# An antibody Fv against a Nif11 domain protein

Our target was a Nif11 domain-containing protein from Enhygromyxa salina. The site was mostly helical, mixing charged and hydrophobic side chains with a few loop residues.

Here is the target: MGRLDATILADALEYLDHNESGLALEVLAEKLCDEGVTVASAECDRFEEIAVGMGLPKERFQFLRKQVAEGGSG

And here is the starting Fv: VH: QVQLQQSGGGLVQPGGSMKIFCAASGFSITNYFLDWVRQSPEKGLEWVAEIQIKSFNYETYYAESVKGRFTITRDDSKSRMSLQMNSLRAEDTGIYYCSGVRGNNFYWGQGTTVTVSS VL: DIQLTQTPLSLPVSLGDQASISCRSSQSLLPRVSHLLLHWYLQKPGQSPKLLIYKGRRRASGVPDRFSGSGSGTDFTLKISSVEAEDLGVYFCSQDLYITTFGGGTKLEIK

Computed backbone of the complex, before any changes:
Amino acid sequence: MGRLDATILADALEYLDHNESGLALEVLAEKLCDEGVTVASAECDRFEEIAVGMGLPKERFQFLRKQVAEGGSG
Amino acid sequence: QVQLQQSGGGLVQPGGSMKIFCAASGFSITNYFLDWVRQSPEKGLEWVAEIQIKSFNYETYYAESVKGRFTITRDDSKSRMSLQMNSLRAEDTGIYYCSGVRGNNFYWGQGTTVTVSS
Amino acid sequence: DIQLTQTPLSLPVSLGDQASISCRSSQSLLPRVSHLLLHWYLQKPGQSPKLLIYKGRRRASGVPDRFSGSGSGTDFTLKISSVEAEDLGVYFCSQDLYITTFGGGTKLEIK
């Protein structure tokens, strides 16, 4: 259950947003899933937001939602 | 034991209603996406419904064949989910499984039979 | 919806044989790593489906190393290197890109 530093992921997503690379956004999401990286719900929302801004269907990134963990889980 | 335990089911007439349940023991369902999947000889394994986690506003999704008739709900404080089935039809007959997934953790219940027959 | 087509529908084997079961999706699930959304289950008679392989290649807890998964794009394979009696049953693939769908199943049975 590895967790990436939140500032690293946020910086990467902001960089991708400014560079408008749809393929890079997809590769990042796929790598997070493959490595089993736990993400926050806000990070998943950011993927979907960036996708919409690029004209990609946000549904393509919804698989990442299963990587989310909320606080308070035992 | 860490498991999903199902209850409910049985015989119901066409047009009737039934509610089936799925409860977790040994773990919290809070971060788990929860689904119902049914199995029949005619259609094999068929996805029925999904309910997402609190962070995604408990969004629900339904197969077209059940939309408007079935309602999936969850109560995270009780580690339980349920499926309310209304306006039942013969084609809803099958073994209903609940399942849960989070990251690399997958759980399935033991199944419960729903028979819709006159 | 994404359709999964399994072949063969029935696979008769002798114990100790290698077995290979195919699952084909009607479209690619992800651009590069479709296997991450593809999973394999075994259902023994009278039991619920049990997870064997998840994310295309990862063995579930307690699954012996004679089971392996592979594939990419639209073509995925489950292999059993040496079939044992406990492996008999129906194998299903599933995908969960959007809504979940399942293959039609492959029955592994004794010749």
């Amino acid at each position: 259950m590895g967790r990436l530093d939140a500032t690293i992921l946020a910086d990467a997503l902001e960089y991708l947003d400014h560079n408008e690379s749809g393929l890079a956004l997809e590769v990042l999401a796929e790598k997070l899933c493959d490595e089993g990286v736990t993400v926050a719900s806000a990070e998943c929302d950011r993927f979907e937001e960036i996708a919409v801004g690029m004209g990609l269907p946000k549904e393509r990134f919804q698989f990442l939602r299963k990587q989310v963990a909320e606080g308070g889980s035992g | 034991q860490v498991q999903l335990q199902q209850s409910g089911g049985g015989l119901v007439q066409p047009g009737g209603s039934m509610k089936i349940f799925c409860a977790a023991s040994g773990f919290s369902i809070t971060n788990y996406f929860l689904d119902w999947v049914r199995q029949s000889p005619e259609k094999g394994l068929e996805w029925v419904a999904e309910i997402q986690i609190k962070s995604f506003n408990y969004e629900t999704y339904y197969a077209e064949s059940v939309k408007g008739r079935f309602t999936i709900t969850r109560d995270d404080s009780k580690s339980r989910m349920s499926l309310q089935m209304n306006s039942l039809r013969a084609e809803d007959t099958g073994i209903y499984y609940c399942s849960g997934v989070r990251g690399n953790n997958f759980y399935w219940g033991q199944g419960t039979t729903v028979t819709v027959s006159s | 919806d994404i359709q999964l087509t399994q072949t063969p529908l029935s696979l008769p084997v002798s114990l100790g044989d290698q077995a290979s079961i195919s699952c084909r999706s009607s479209q690619s699930l992800l651009p590069r790593v479709s296997h991450l959304l593809l999973h394999w289950y075994l259902q023994k008679p009278g039991q619920s489906p049990k997870l064997l392989i998840y994310k295309g290649r990862r063995r579930a807890s307690g699954v012996p190393d004679r089971f392996s998964g592979s594939g990419s794009g639209t073509d995925f394979t489950l292999k059993i290197s040496s079939v044992e009696a406990e492996d008999l049953g129906v194998y299903f693939c599933s995908q969960d890109l959007y809504i979940t769908t399942f293959g039609g199943g492959t029955k592994l049975e004794i010749k």

Binder residues carry VH or VL, unlabelled residues are the target's, and numbering is sequential along each chain. We'll compare each mutant with the incumbent, the best design so far. All structures and binding effects were computed, and would need experiments to confirm them.

## VH F33→E / VL D96→E

In silico, this mutant's affinity declined relative to the starting design. Both glutamates formed salt bridges with K66, but R65 lost the VH F33 ring and its hydrogen bond from VH Q52. Extra charge apparently could not compensate.

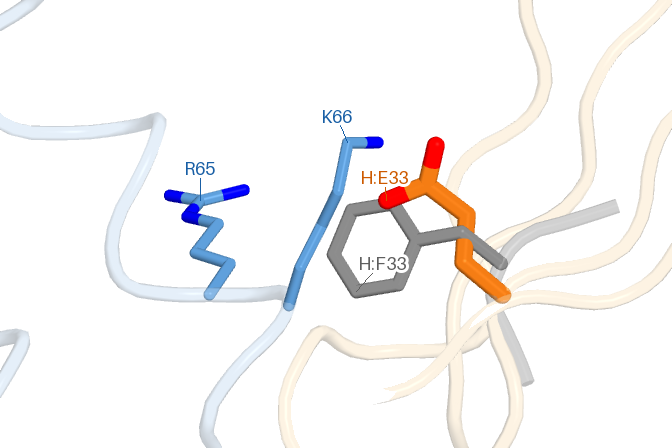
VH F33→E beside R65 and K66, with the old side chain gray, the new one orange and target residues blue. The close-ups each come from a single predicted structure, whose polar contacts are dashed; a bond that most other predictions lack is treated as absent in the text.

## VH Q52→M / VH R102→N

The binder bearing these mutations was predicted to underperform the incumbent. Methionine lay against R65 without glutamine's hydrogen bond, and asparagine found no lasting partner. The pose also shifted, separating VH N31 from A69 and E70.

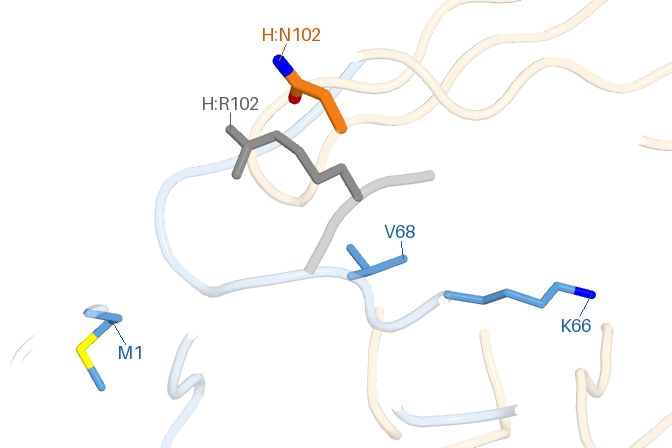
VH R102→N with M1, K66 and V68.

## VH F56→Y / VL L36→Y

With these tyrosines, predicted affinity fell sharply. VH F56 had nestled among S41, C44, R65 and V68, and VL L36 against E30, C33 and D34. Either spot may have lacked room, but the mutant could not be placed reliably enough to tell.

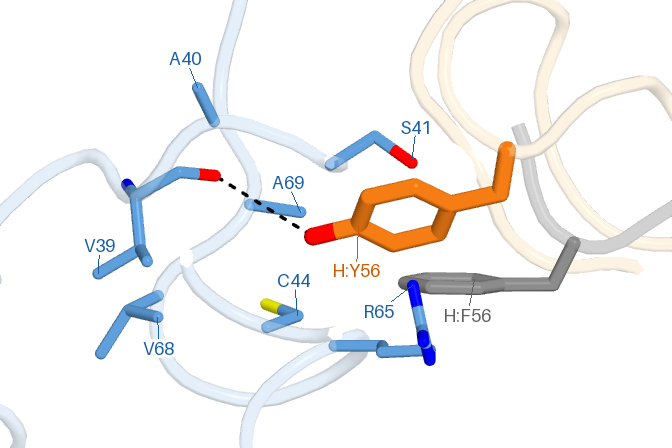
VH F56→Y among S41, C44, R65 and V68.

## VL P31→G / VL V33→I

Where these mutations were made, computed affinity was roughly preserved, and the incumbent stayed. Isoleucine rested on E30 as valine had, while glycine gave up most of proline's contact with E26, suggesting that contact mattered little.

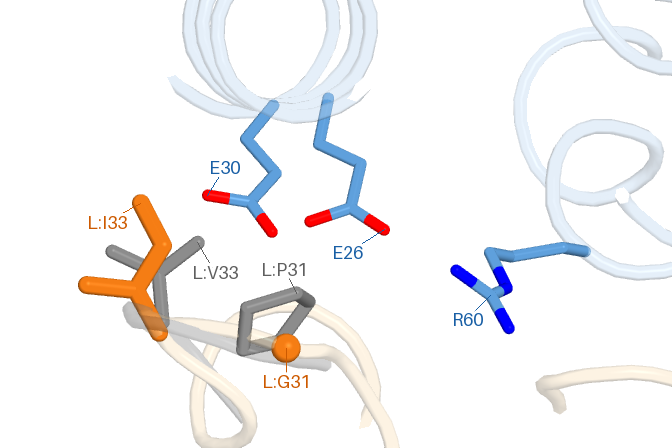
VL P31→G / VL V33→I near E26, E30 and R60.

## VH F33→Y / VL V33→Y

This mutant's modelled affinity dropped below the incumbent's. VH Y33 still covered R65 and K66, and VL Y33 still met E30. VL R32 gained a backbone hydrogen bond to E30 while VH N31 stopped packing against E70, leaving no clear explanation.

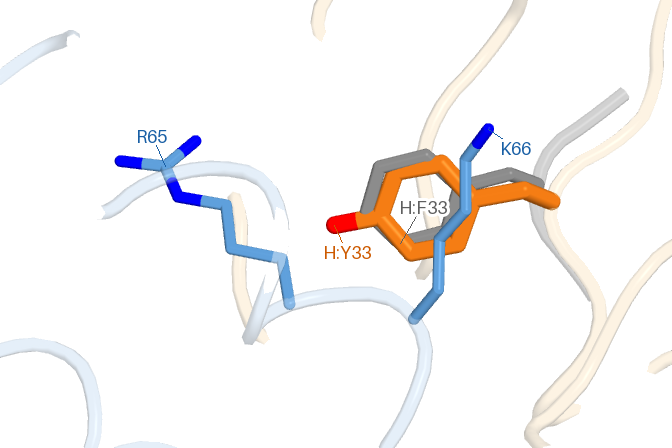
VH F33→Y beside R65 and K66.

## VH K54→R / VH R102→H

The binder bearing this pair outperformed the incumbent in the predictions, and both mutations were carried forward. The old residues had only grazed the target. Now VH R54 held E70 through a salt bridge and a backbone hydrogen bond, while VH H102 lay against Q67 and hydrogen-bonded to the V68 backbone. A compact polar ring may suit that spot better than a long arginine.

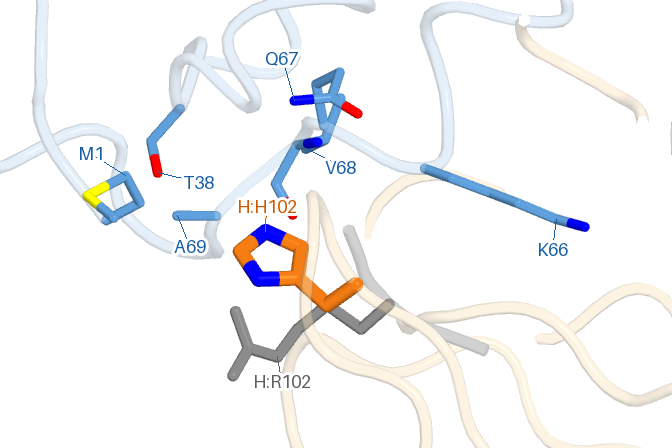
VH R102→H with K66, Q67, V68 and A69.

## VH S55→E / VH G103→L

With these mutations, expected affinity fell below the new incumbent's. Leucine kept glycine's backbone bond to K66 and reached Q67. Glutamate touched S41 and E70 but lost serine's hydrogen bonds to E70, plausibly adding repulsion between like charges.

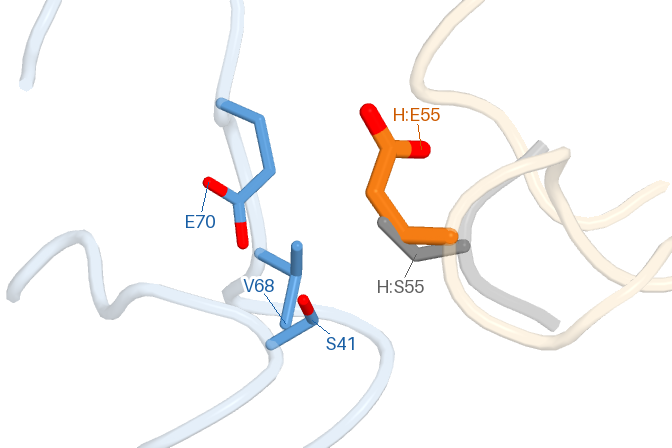
VH S55→E near S41, V68 and E70.

## VL L36→F / VL D96→L

Here, predicted affinity slipped. Phenylalanine merely brushed E30, where leucine had fitted against E30, C33 and D34. Replacing VL D96 also removed a salt bridge to K66, so either loss could have been responsible.

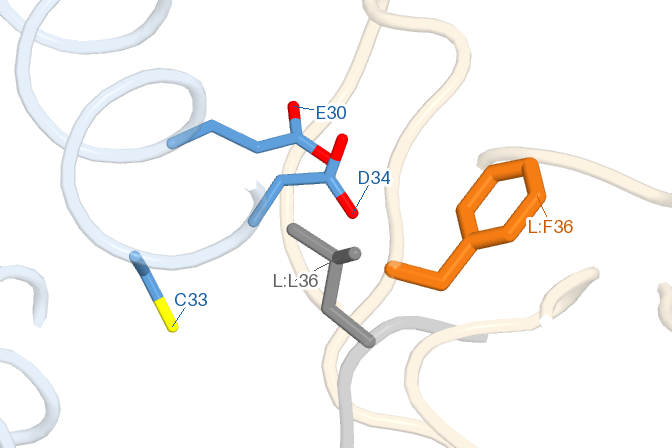
VL L36→F beside E30, C33 and D34.

## VH H102→R / VH G103→D

In silico, this mutant's affinity declined. Aspartate kept the backbone bond to K66 and touched Q67, but the restored arginine lost histidine's hold on Q67 and V68. Neighbouring VH V101 also left K66, suggesting a less well seated CDR-H3.

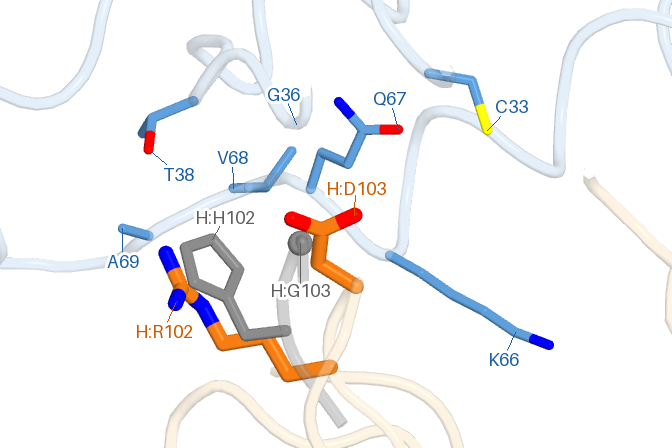
VH H102→R / VH G103→D with K66, Q67, V68 and A69.

## VH R54→G / VL Y98→D

This binder was predicted to perform like the incumbent, which was retained. Glycine lost the salt bridge to E70 but kept the backbone hydrogen bond, and aspartate gave up tyrosine's packing against E59. Neither old side chain seemed essential, hinting that VH H102 mattered more in the earlier gain.

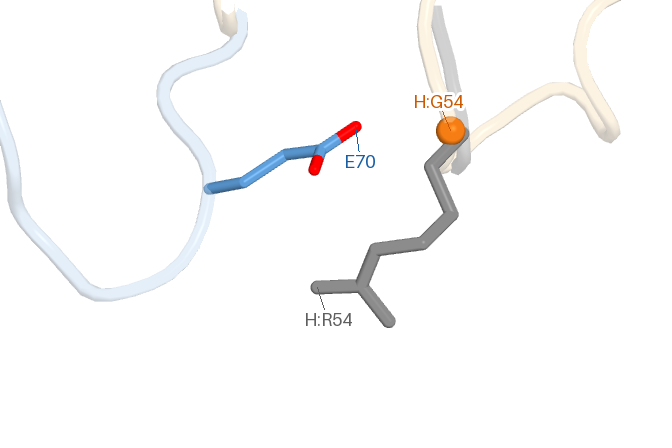
VH R54→G beside E70.

## VL L29→E / VL R57→S

With this pair, computed affinity rose, and the mutant became the incumbent. Where leucine had lacked a stable partner, VL E29 lay against R60 and formed a salt bridge. VL position 57 made no lasting contact just before or after the change, so the new charge pair was the likelier cause, though it was never tested alone.

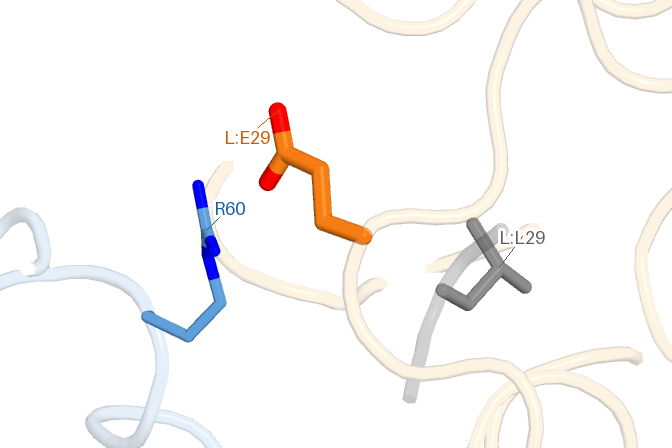
VL L29→E beside R60, with the old binder laid onto the new pose.

## VH S55→Q / VL L37→I

Where these mutations were made, predicted affinity plunged. Isoleucine met F63 as leucine had. Glutamine, however, traded serine's hydrogen bonds to E70 for packing against S41 and V68, and VH R54 lost its backbone bond to E70. The longer side chain may have unseated this loop.

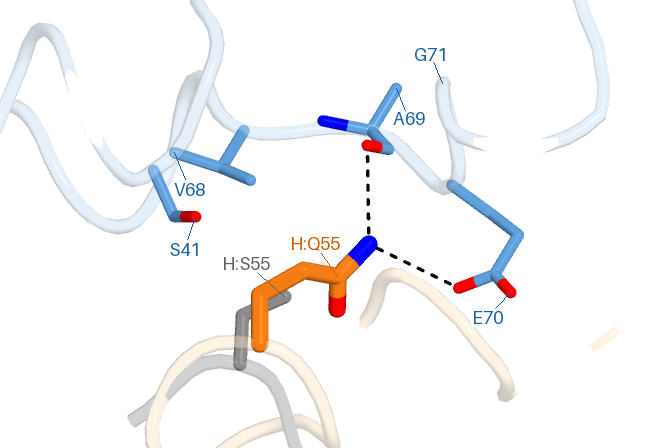
VH S55→Q near S41, V68 and E70.

## VL R32→Y / VL L36→G

This mutant's modelled affinity declined relative to the incumbent. VL R32 had lain across L23, E26 and V27, whereas tyrosine only skimmed E26 and E30. Glycine surrendered most of leucine's packing, and the VL E29 bridge to R60 disappeared, suggesting that CDR-L1 had loosened broadly.

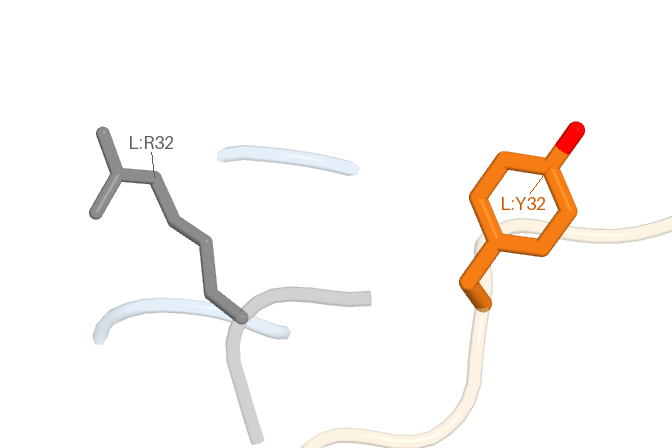
VL R32→Y, with the old binder laid onto the new pose and no target residue near enough to draw.

## VH S55→R / VL D96→A

The binder bearing these mutations underperformed the incumbent in the calculations. Arginine reached S41 and D45 but lost serine's side-chain bond to E70. Alanine gave up the salt bridge to K66, which paired with VH E50 instead, and VH F56 left S41 and C44. The new partnerships apparently did not repay those losses.

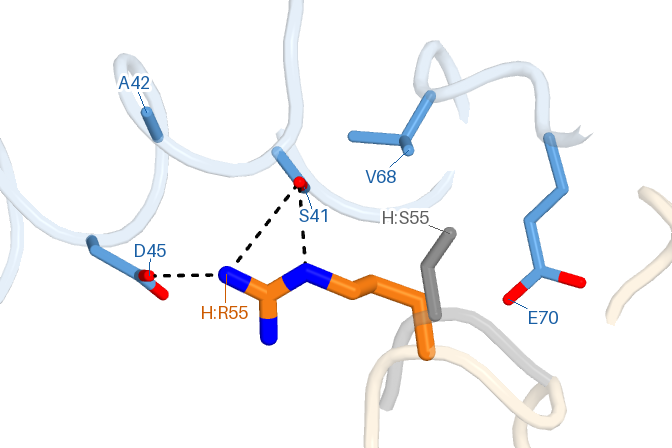
VH S55→R with S41, D45 and E70.

## VH H102→R / VL E29→L

With these two reversions, predicted affinity fell steeply. Arginine lost histidine's hydrogen bonds to the K66 and V68 backbones, and leucine could not pair with R60. VH R54 and VL S57 remained, so the reverted positions mattered, although their separate shares were unresolved.

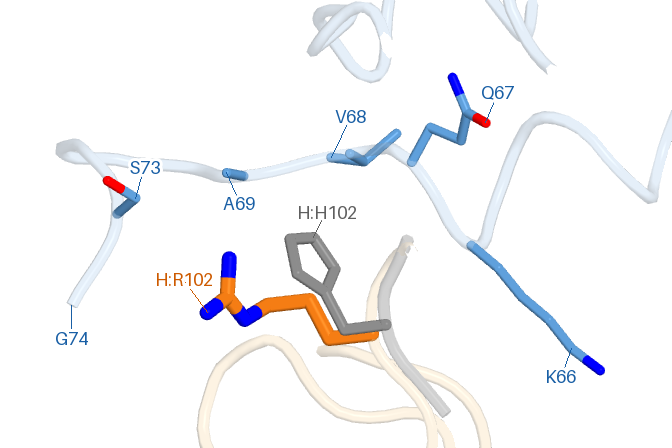
VH H102→R near K66, Q67, V68 and A69.

## The resulting design

The overall best carried VH K54→R / VH R102→H / VL L29→E / VL R57→S. It was predicted to bind far better than the start, with moderate confidence in the modelled interface.

Here is its sequence: VH: QVQLQQSGGGLVQPGGSMKIFCAASGFSITNYFLDWVRQSPEKGLEWVAEIQIRSFNYETYYAESVKGRFTITRDDSKSRMSLQMNSLRAEDTGIYYCSGVHGNNFYWGQGTTVTVSS VL: DIQLTQTPLSLPVSLGDQASISCRSSQSELPRVSHLLLHWYLQKPGQSPKLLIYKGSRRASGVPDRFSGSGSGTDFTLKISSVEAEDLGVYFCSQDLYITTFGGGTKLEIK

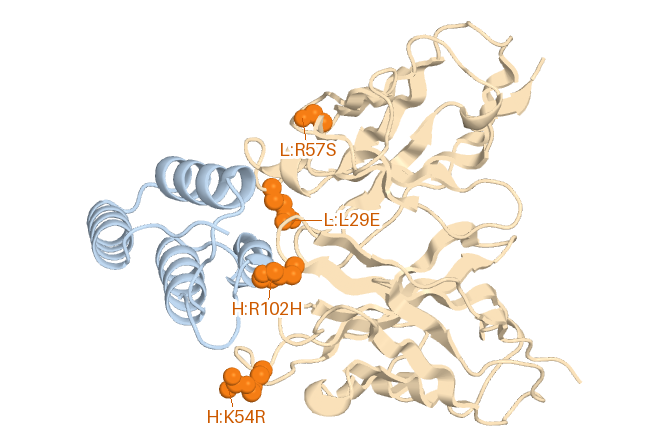
The whole final complex, with the target pale blue, the binder pale orange and mutated side chains as orange spheres.

So what did this target want? Because mutations came in pairs, each preference is an inference. The predictions favored histidine at VH 102 against the backbone from K66 to V68, glutamate at VL 29 facing R60, and a small hydrogen-bonding serine at VH 55 beside E70. Around R65 and K66, they favored keeping the rings of VH F33 and VH F56, polar VH Q52 and acidic VL D96. On the stretch from L23 to D34, they favored long VL R32 and medium-sized, aliphatic VL L36.

VH 54, VL 31 and VL 98 appeared more forgiving. The predictions argued against longer side chains at VH 55, arginine at VH 102, aromatics or glycine at VL 36, and removing the charge at VL 96.